# Reshaping an antibody's interface with a CH-like domain

The target is a CH-like domain-containing protein from the obscura subgroup: MSTLRKLNYLQLLRLELWLESYGVVLSHRMRHEYSDVLPVARLFNEVHPGRADLHGYTPSSSVPLKANNWRIFNERVLAKMNMALTTNEQHQLAIGAVGRLEALLHKLMLSDLTPRLEGGAQSYKNNTIPQKIIMGEYS

The starting binder is an antibody Fv: VH: EVQLVQSGAEVKKPGASVKVSCKASGYTFTSAKLYWVRQAPGQGLEWIGEIRPLTGRTNFNEKFKSRATLTVDTSTSTAYLELSSLRSEDTAVYYCARRGNTGYWGQGTLVTVSS VL: DIQMTQSPSSLSASVGDRVTITCKASQNIYDFVAWFQQKPGKAPKGLIYSADTLQSGVPSRFSGSGSGTDFTLTISSLQPEDFATYYCQQHFSIPRTFGQGTKVEIK

Residues are numbered sequentially along each chain. The largely helical site includes the target's Glu20 to Val25 stretch, a face running from Arg29 through Arg42 to Glu46, and Asp112. All structures and binding outcomes here are predicted, not measured. Each step mutates the current lead, the best design so far, and is compared with it.

## Around the target's Ser21 and Arg42

The first step changes heavy-chain alanine 32 to tyrosine, heavy-chain glycine 56 to aspartate and light-chain phenylalanine 92 to tyrosine. Only the phenylalanine has stable contacts, with target Arg42 and Leu54.

The combination is expected to help and becomes the current lead. Tyr32 rests against target Ser21, Asp56 forms a salt bridge with target Lys125, and Tyr92 keeps the old contacts. The new heavy-chain contacts plausibly contribute, though no mutation is tested alone.

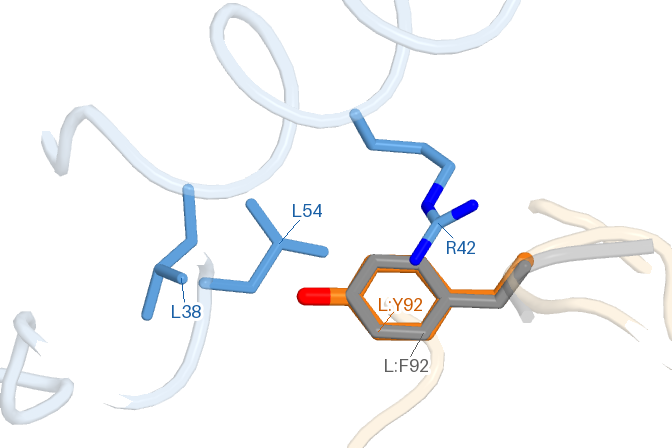
Light-chain phenylalanine 92 (gray) to tyrosine (orange), with target Leu38, Arg42 and Leu54 in blue. Throughout, dashed lines are the polar contacts of just the one model drawn; some don't hold up in repeat predictions, and the text doesn't count them.

Next come heavy-chain glycine 100 to serine and light-chain serine 93 to tyrosine. The glycine grazes target Glu20, Ser21 and Gly23, while Ser93 has no regular partner.

This is expected to hurt badly. No reliable binding pose emerges, so crowding by the larger side chains is only a guess.

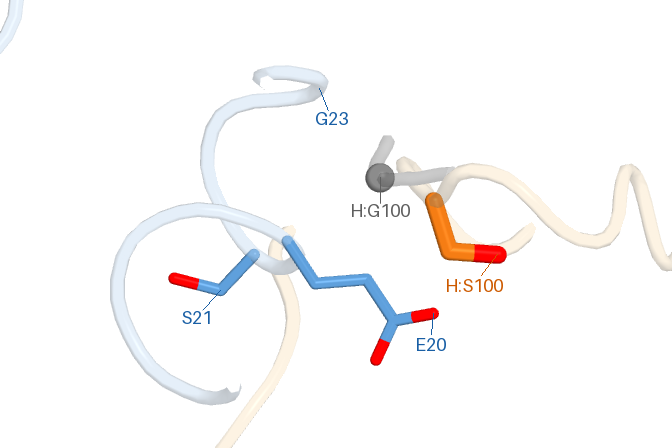
Heavy-chain glycine 100 to serine, with target Glu20, Ser21 and Gly23.

## The target's Tyr22, Glu46 and Asp112

This step changes heavy-chain lysine 33 to arginine, heavy-chain arginine 52 to histidine and light-chain arginine 96 to threonine. Lys33 and Arg96 form salt bridges with target Glu46. Arg52 pairs with target Asp112 and hydrogen-bonds to target Tyr22.

Together they are expected to hurt. Arg33 bonds to the target's Tyr22 and Glu46 backbone, but His52 and Thr96 make little or no contact. Heavy-chain Arg57 takes over the Asp112 bridge, apparently without making up for the lost charge pairing.

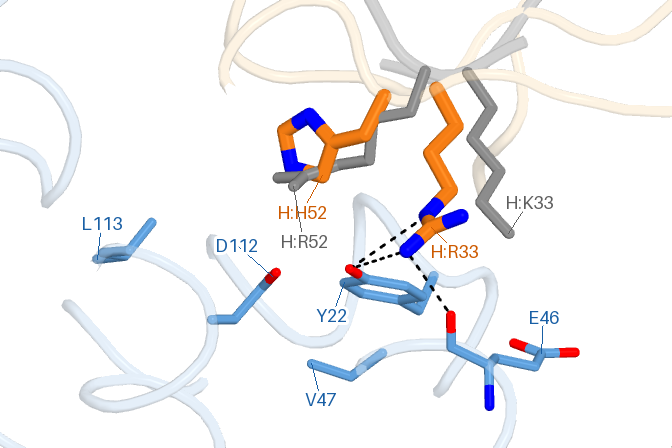
Heavy-chain lysine 33 to arginine and arginine 52 to histidine, with target Tyr22, Glu46 and Asp112.

## The face from target Glu33 to Arg42

Reverting heavy-chain tyrosine 32 to alanine is paired with light-chain phenylalanine 32 to aspartate. The tyrosine lies against target Ser21, the phenylalanine against target Pro39 and Arg42.

The pair is expected to hurt severely, and the antibody cannot be placed with confidence. Losing both rings and putting a charge beside a nonpolar proline may be responsible.

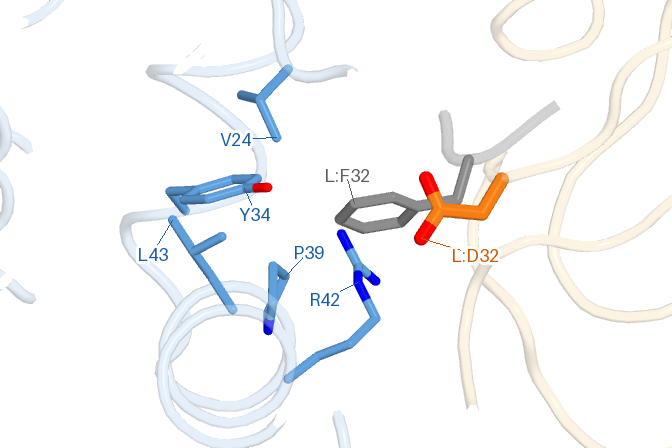
Light-chain phenylalanine 32 to aspartate, with target Tyr34, Pro39 and Arg42.

A light-chain step changes aspartate 31 to phenylalanine, tyrosine 92 to leucine and serine 93 to tryptophan. Asp31 sits near the similarly charged target Glu33, Tyr92 touches target Arg42 and Leu54, and Ser93 is unengaged.

These mutations are expected to hurt greatly. Phe31 meets target Arg29, Met30, Glu33 and Tyr34, and Trp93 reaches target Leu38, Leu54 and His55. But the antibody shifts, and Leu92 lacks the backbone hydrogen bond to Arg42. The added bulk may gain local contacts at the expense of overall fit.

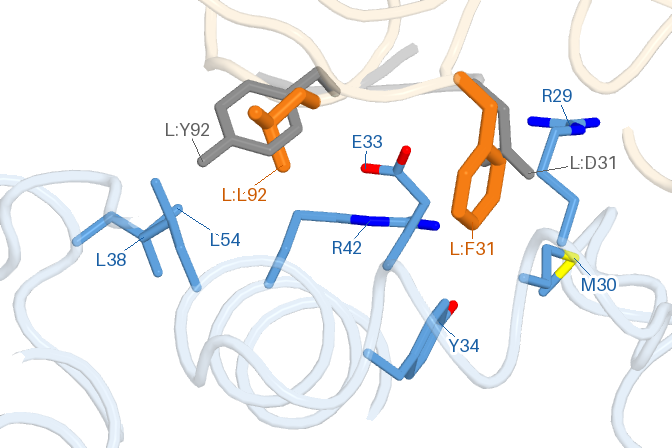
Light-chain aspartate 31 to phenylalanine and tyrosine 92 to leucine, with target Glu33, Tyr34 and Arg42.

## The first and second binding loops

On the heavy chain, the next mutations are threonine 30 to histidine, tyrosine 32 to asparagine and arginine 57 to serine. Thr30 skims target Thr128 and Pro130, and Tyr32 touches target Ser21. Arg57 lies on target Pro49 and hydrogen-bonds to the target's Gln122 and Val47 backbone.

The step is expected to hurt. His30 finds target Ile129, but Asn32 and Ser57 hardly reach the surface, suggesting that the shorter side chains give up more than the histidine adds.

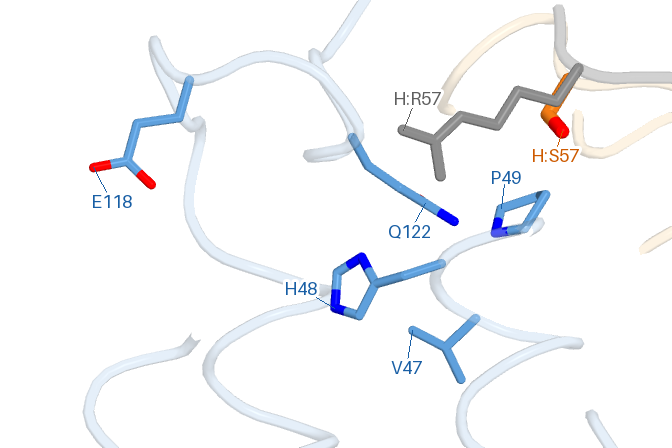
Heavy-chain arginine 57 to serine, with target Val47, Pro49 and Gln122.

Heavy-chain serine 31 to arginine comes with light-chain serine 50 to aspartate. The backbone of Ser31 bonds to target Ser21, while Ser50 bonds to the target backbone at Gly23 and Val25.

Expected to hurt sharply, this pair yields no trustworthy pose. Perhaps arginine is too long for its space, or aspartate cannot replace a hydroxyl that donates hydrogen bonds.

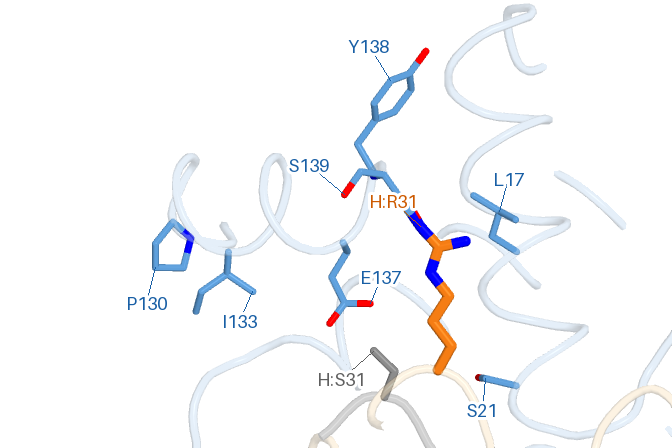
Heavy-chain serine 31 to arginine, with target Ser21, Pro130 and Ile133.

## The target's Glu20 and the light-chain flank

The following step changes heavy-chain asparagine 101 to threonine and light-chain aspartate 31 to glycine. Asn101 contacts target Glu20, Gly23 and Val24, and Asp31 still faces target Glu33.

The prediction is that this helps, and both mutations join the current lead. Thr101 keeps the backbone-to-backbone bond with Glu20 and adds further hydrogen bonding there, as does heavy-chain Tyr32. Gly31 scarcely meets the target. Better bonding, relief of charge repulsion or both could explain the gain.

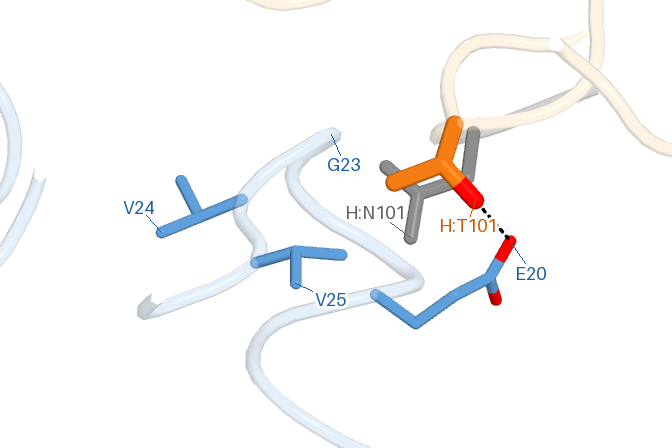
Heavy-chain asparagine 101 to threonine, with target Glu20, Gly23 and Val24.

Next are heavy-chain arginine 98 to serine, heavy-chain threonine 101 to glycine and light-chain tyrosine 92 to phenylalanine. Arg98 and Thr101 hold target Glu20 through a salt bridge and hydrogen bonds, and Tyr92 touches target Arg42 and Leu54.

This set is expected to hurt considerably. Ser98 loses the bridge, Gly101 only brushes Glu20, and Phe92 retains just Arg42 as the antibody moves. Releasing Glu20 is a likely cause.

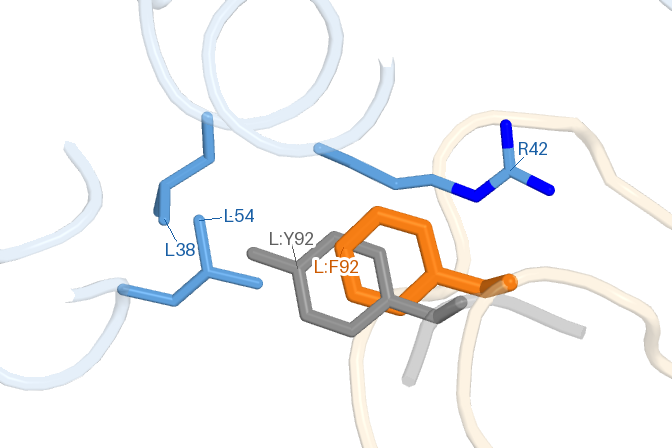
Light-chain tyrosine 92 to phenylalanine, with target Leu38, Arg42 and Leu54.

Another step combines heavy-chain threonine 101 to valine with light-chain tyrosine 30 to asparagine and phenylalanine 32 to aspartate. Thr101 bonds to target Glu20, while the rings cover the surface around target Pro39, with Tyr30 also bonding to target Asp36.

Binding is expected to be badly hurt. In a shifted pose, Val101 keeps the backbone-to-backbone bond but has no hydroxyl, and Asn30 and Asp32 largely disengage. As with the earlier aspartate at light-chain 32, lost nonpolar packing is a reasonable suspect.

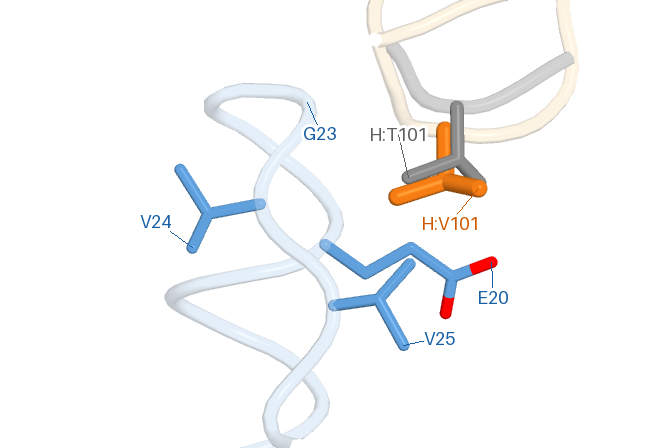
Heavy-chain threonine 101 to valine, with target Glu20, Gly23 and Val25.

Then come heavy-chain tyrosine 32 to tryptophan, heavy-chain glycine 100 to phenylalanine and light-chain aspartate 52 to tyrosine. Tyr32 contacts target Glu20 and Ser21, which Gly100 grazes, and Asp52 forms a salt bridge with target Arg29.

The larger residues are expected to hurt a great deal. Trp32 keeps the packing without the hydrogen bond to Glu20, Phe100 meets target Tyr22 and Gly23, and Tyr52 trades the salt bridge for a hydrogen bond and packing. The extra surface apparently cannot replace the polar interactions.

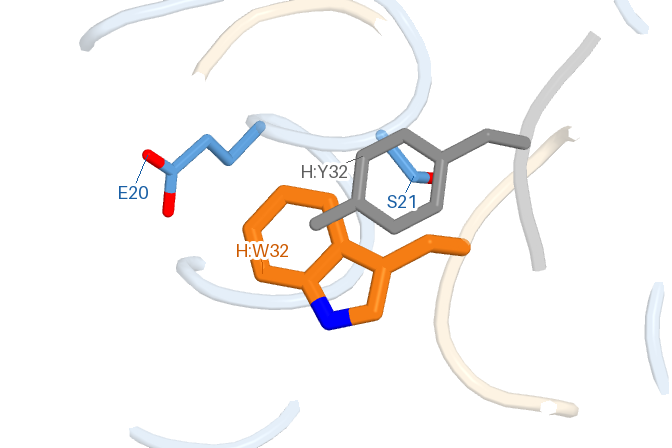
Heavy-chain tyrosine 32 to tryptophan, with target Glu20 and Ser21.

## The target's Tyr22 and its surroundings

This step changes heavy-chain lysine 33 to phenylalanine, light-chain phenylalanine 32 to leucine and light-chain threonine 53 to asparagine. Lys33 pairs with target Glu46, Phe32 touches target Met30, Tyr34, Pro39 and Arg42, and Thr53 now has no lasting contact.

The mutations are expected to help and are carried forward. Phe33 settles against target Tyr22, which heavy-chain Arg99 also engages. Leu32 keeps only Arg42, and Asn53 skims target Val25. Packing around Tyr22 may outweigh the lost contacts.

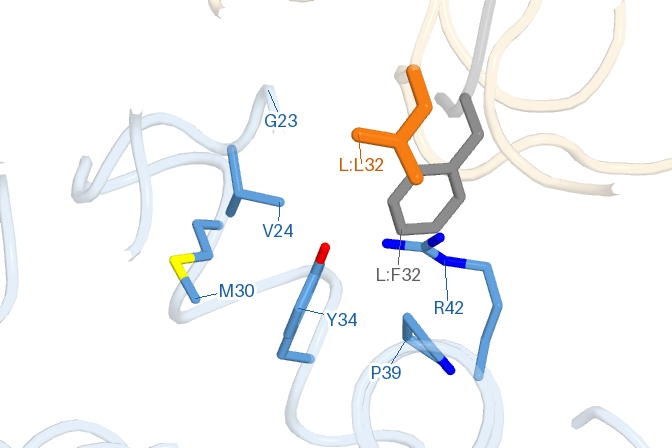
Light-chain phenylalanine 32 to leucine, with target Tyr34, Pro39 and Arg42.

Heavy-chain phenylalanine 33 to isoleucine is tried with heavy-chain aspartate 56 to leucine. The old residues contact target Tyr22 and Lys125, respectively.

This is expected to hurt. Ile33 still touches Tyr22, but Leu56 cannot form the salt bridge, and heavy-chain Leu54 and Thr74 also let go of Lys125. That loosening seems the likelier cause.

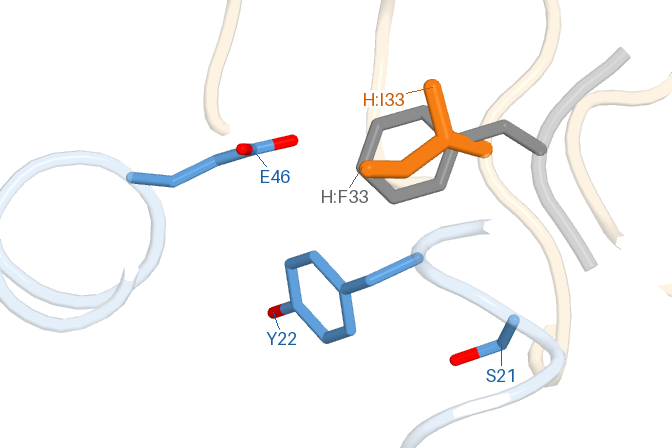
Heavy-chain phenylalanine 33 to isoleucine, with target Ser21, Tyr22 and Glu46.

A further heavy-chain step changes serine 31 to proline and arginine 99 to leucine. Ser31 now only grazes target Ser21. Arg99 contacts target Tyr22 and bridges to target Glu46, but sits near the positive target Arg42.

The pair is expected to help and is kept. Pro31 rests on target Ile133, and Leu99 makes no persistent contact. Heavy-chain Arg52 gains packing against Tyr22, and light-chain His91 bonds to target Gly23 and Arg42, although heavy-chain Thr101 loses its backbone bond to target Glu20. New packing and reduced repulsion may both contribute.

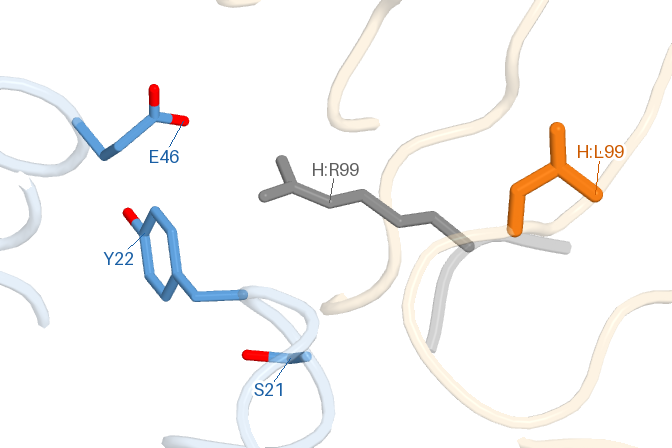
Heavy-chain arginine 99 to leucine, with target Ser21, Tyr22 and Glu46.

## The whole interface

This lead is the best overall, with a confidently modelled interface and far better predicted binding than the start: VH: EVQLVQSGAEVKKPGASVKVSCKASGYTFTPYFLYWVRQAPGQGLEWIGEIRPLTDRTNFNEKFKSRATLTVDTSTSTAYLELSSLRSEDTAVYYCARLGTTGYWGQGTLVTVSS VL: DIQMTQSPSSLSASVGDRVTITCKASQNIYGLVAWFQQKPGKAPKGLIYSADNLQSGVPSRFSGSGSGTDFTLTISSLQPEDFATYYCQQHYSIPRTFGQGTKVEIK

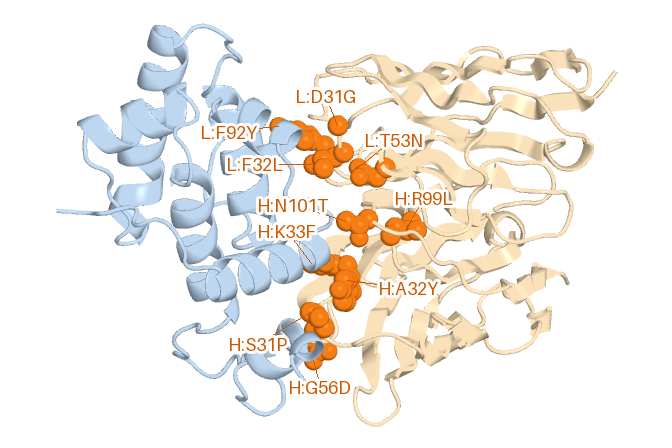
The final complex, with the target pale blue, the binder pale orange and side chains that differ from the start as orange spheres.

Because mutations come in groups, preferences at single positions remain inferences. On the heavy chain, the predictions favor proline at 31 against target Ile133, tyrosine at 32 against target Glu20 and Ser21, and phenylalanine at 33 against target Tyr22. They also favor uncharged leucine at 99 and compact, polar threonine at 101, with Arg57 and Arg98 retained.

On the light chain, they favor rings at 30 and 92 and a nonpolar side chain at 32, covering target Pro39 and Arg42. Complementary charges complete the interface: heavy-chain Arg52 and Asp56 pair with target Asp112 and Lys125, and light-chain Asp52 and Arg96 with target Arg29 and Glu46.

The predictions disfavor combinations that enlarge heavy-chain Gly100, put bulky rings at light-chain 31 and 93, place aspartate at light-chain 32 or 50, or strip away the partners of target Glu20.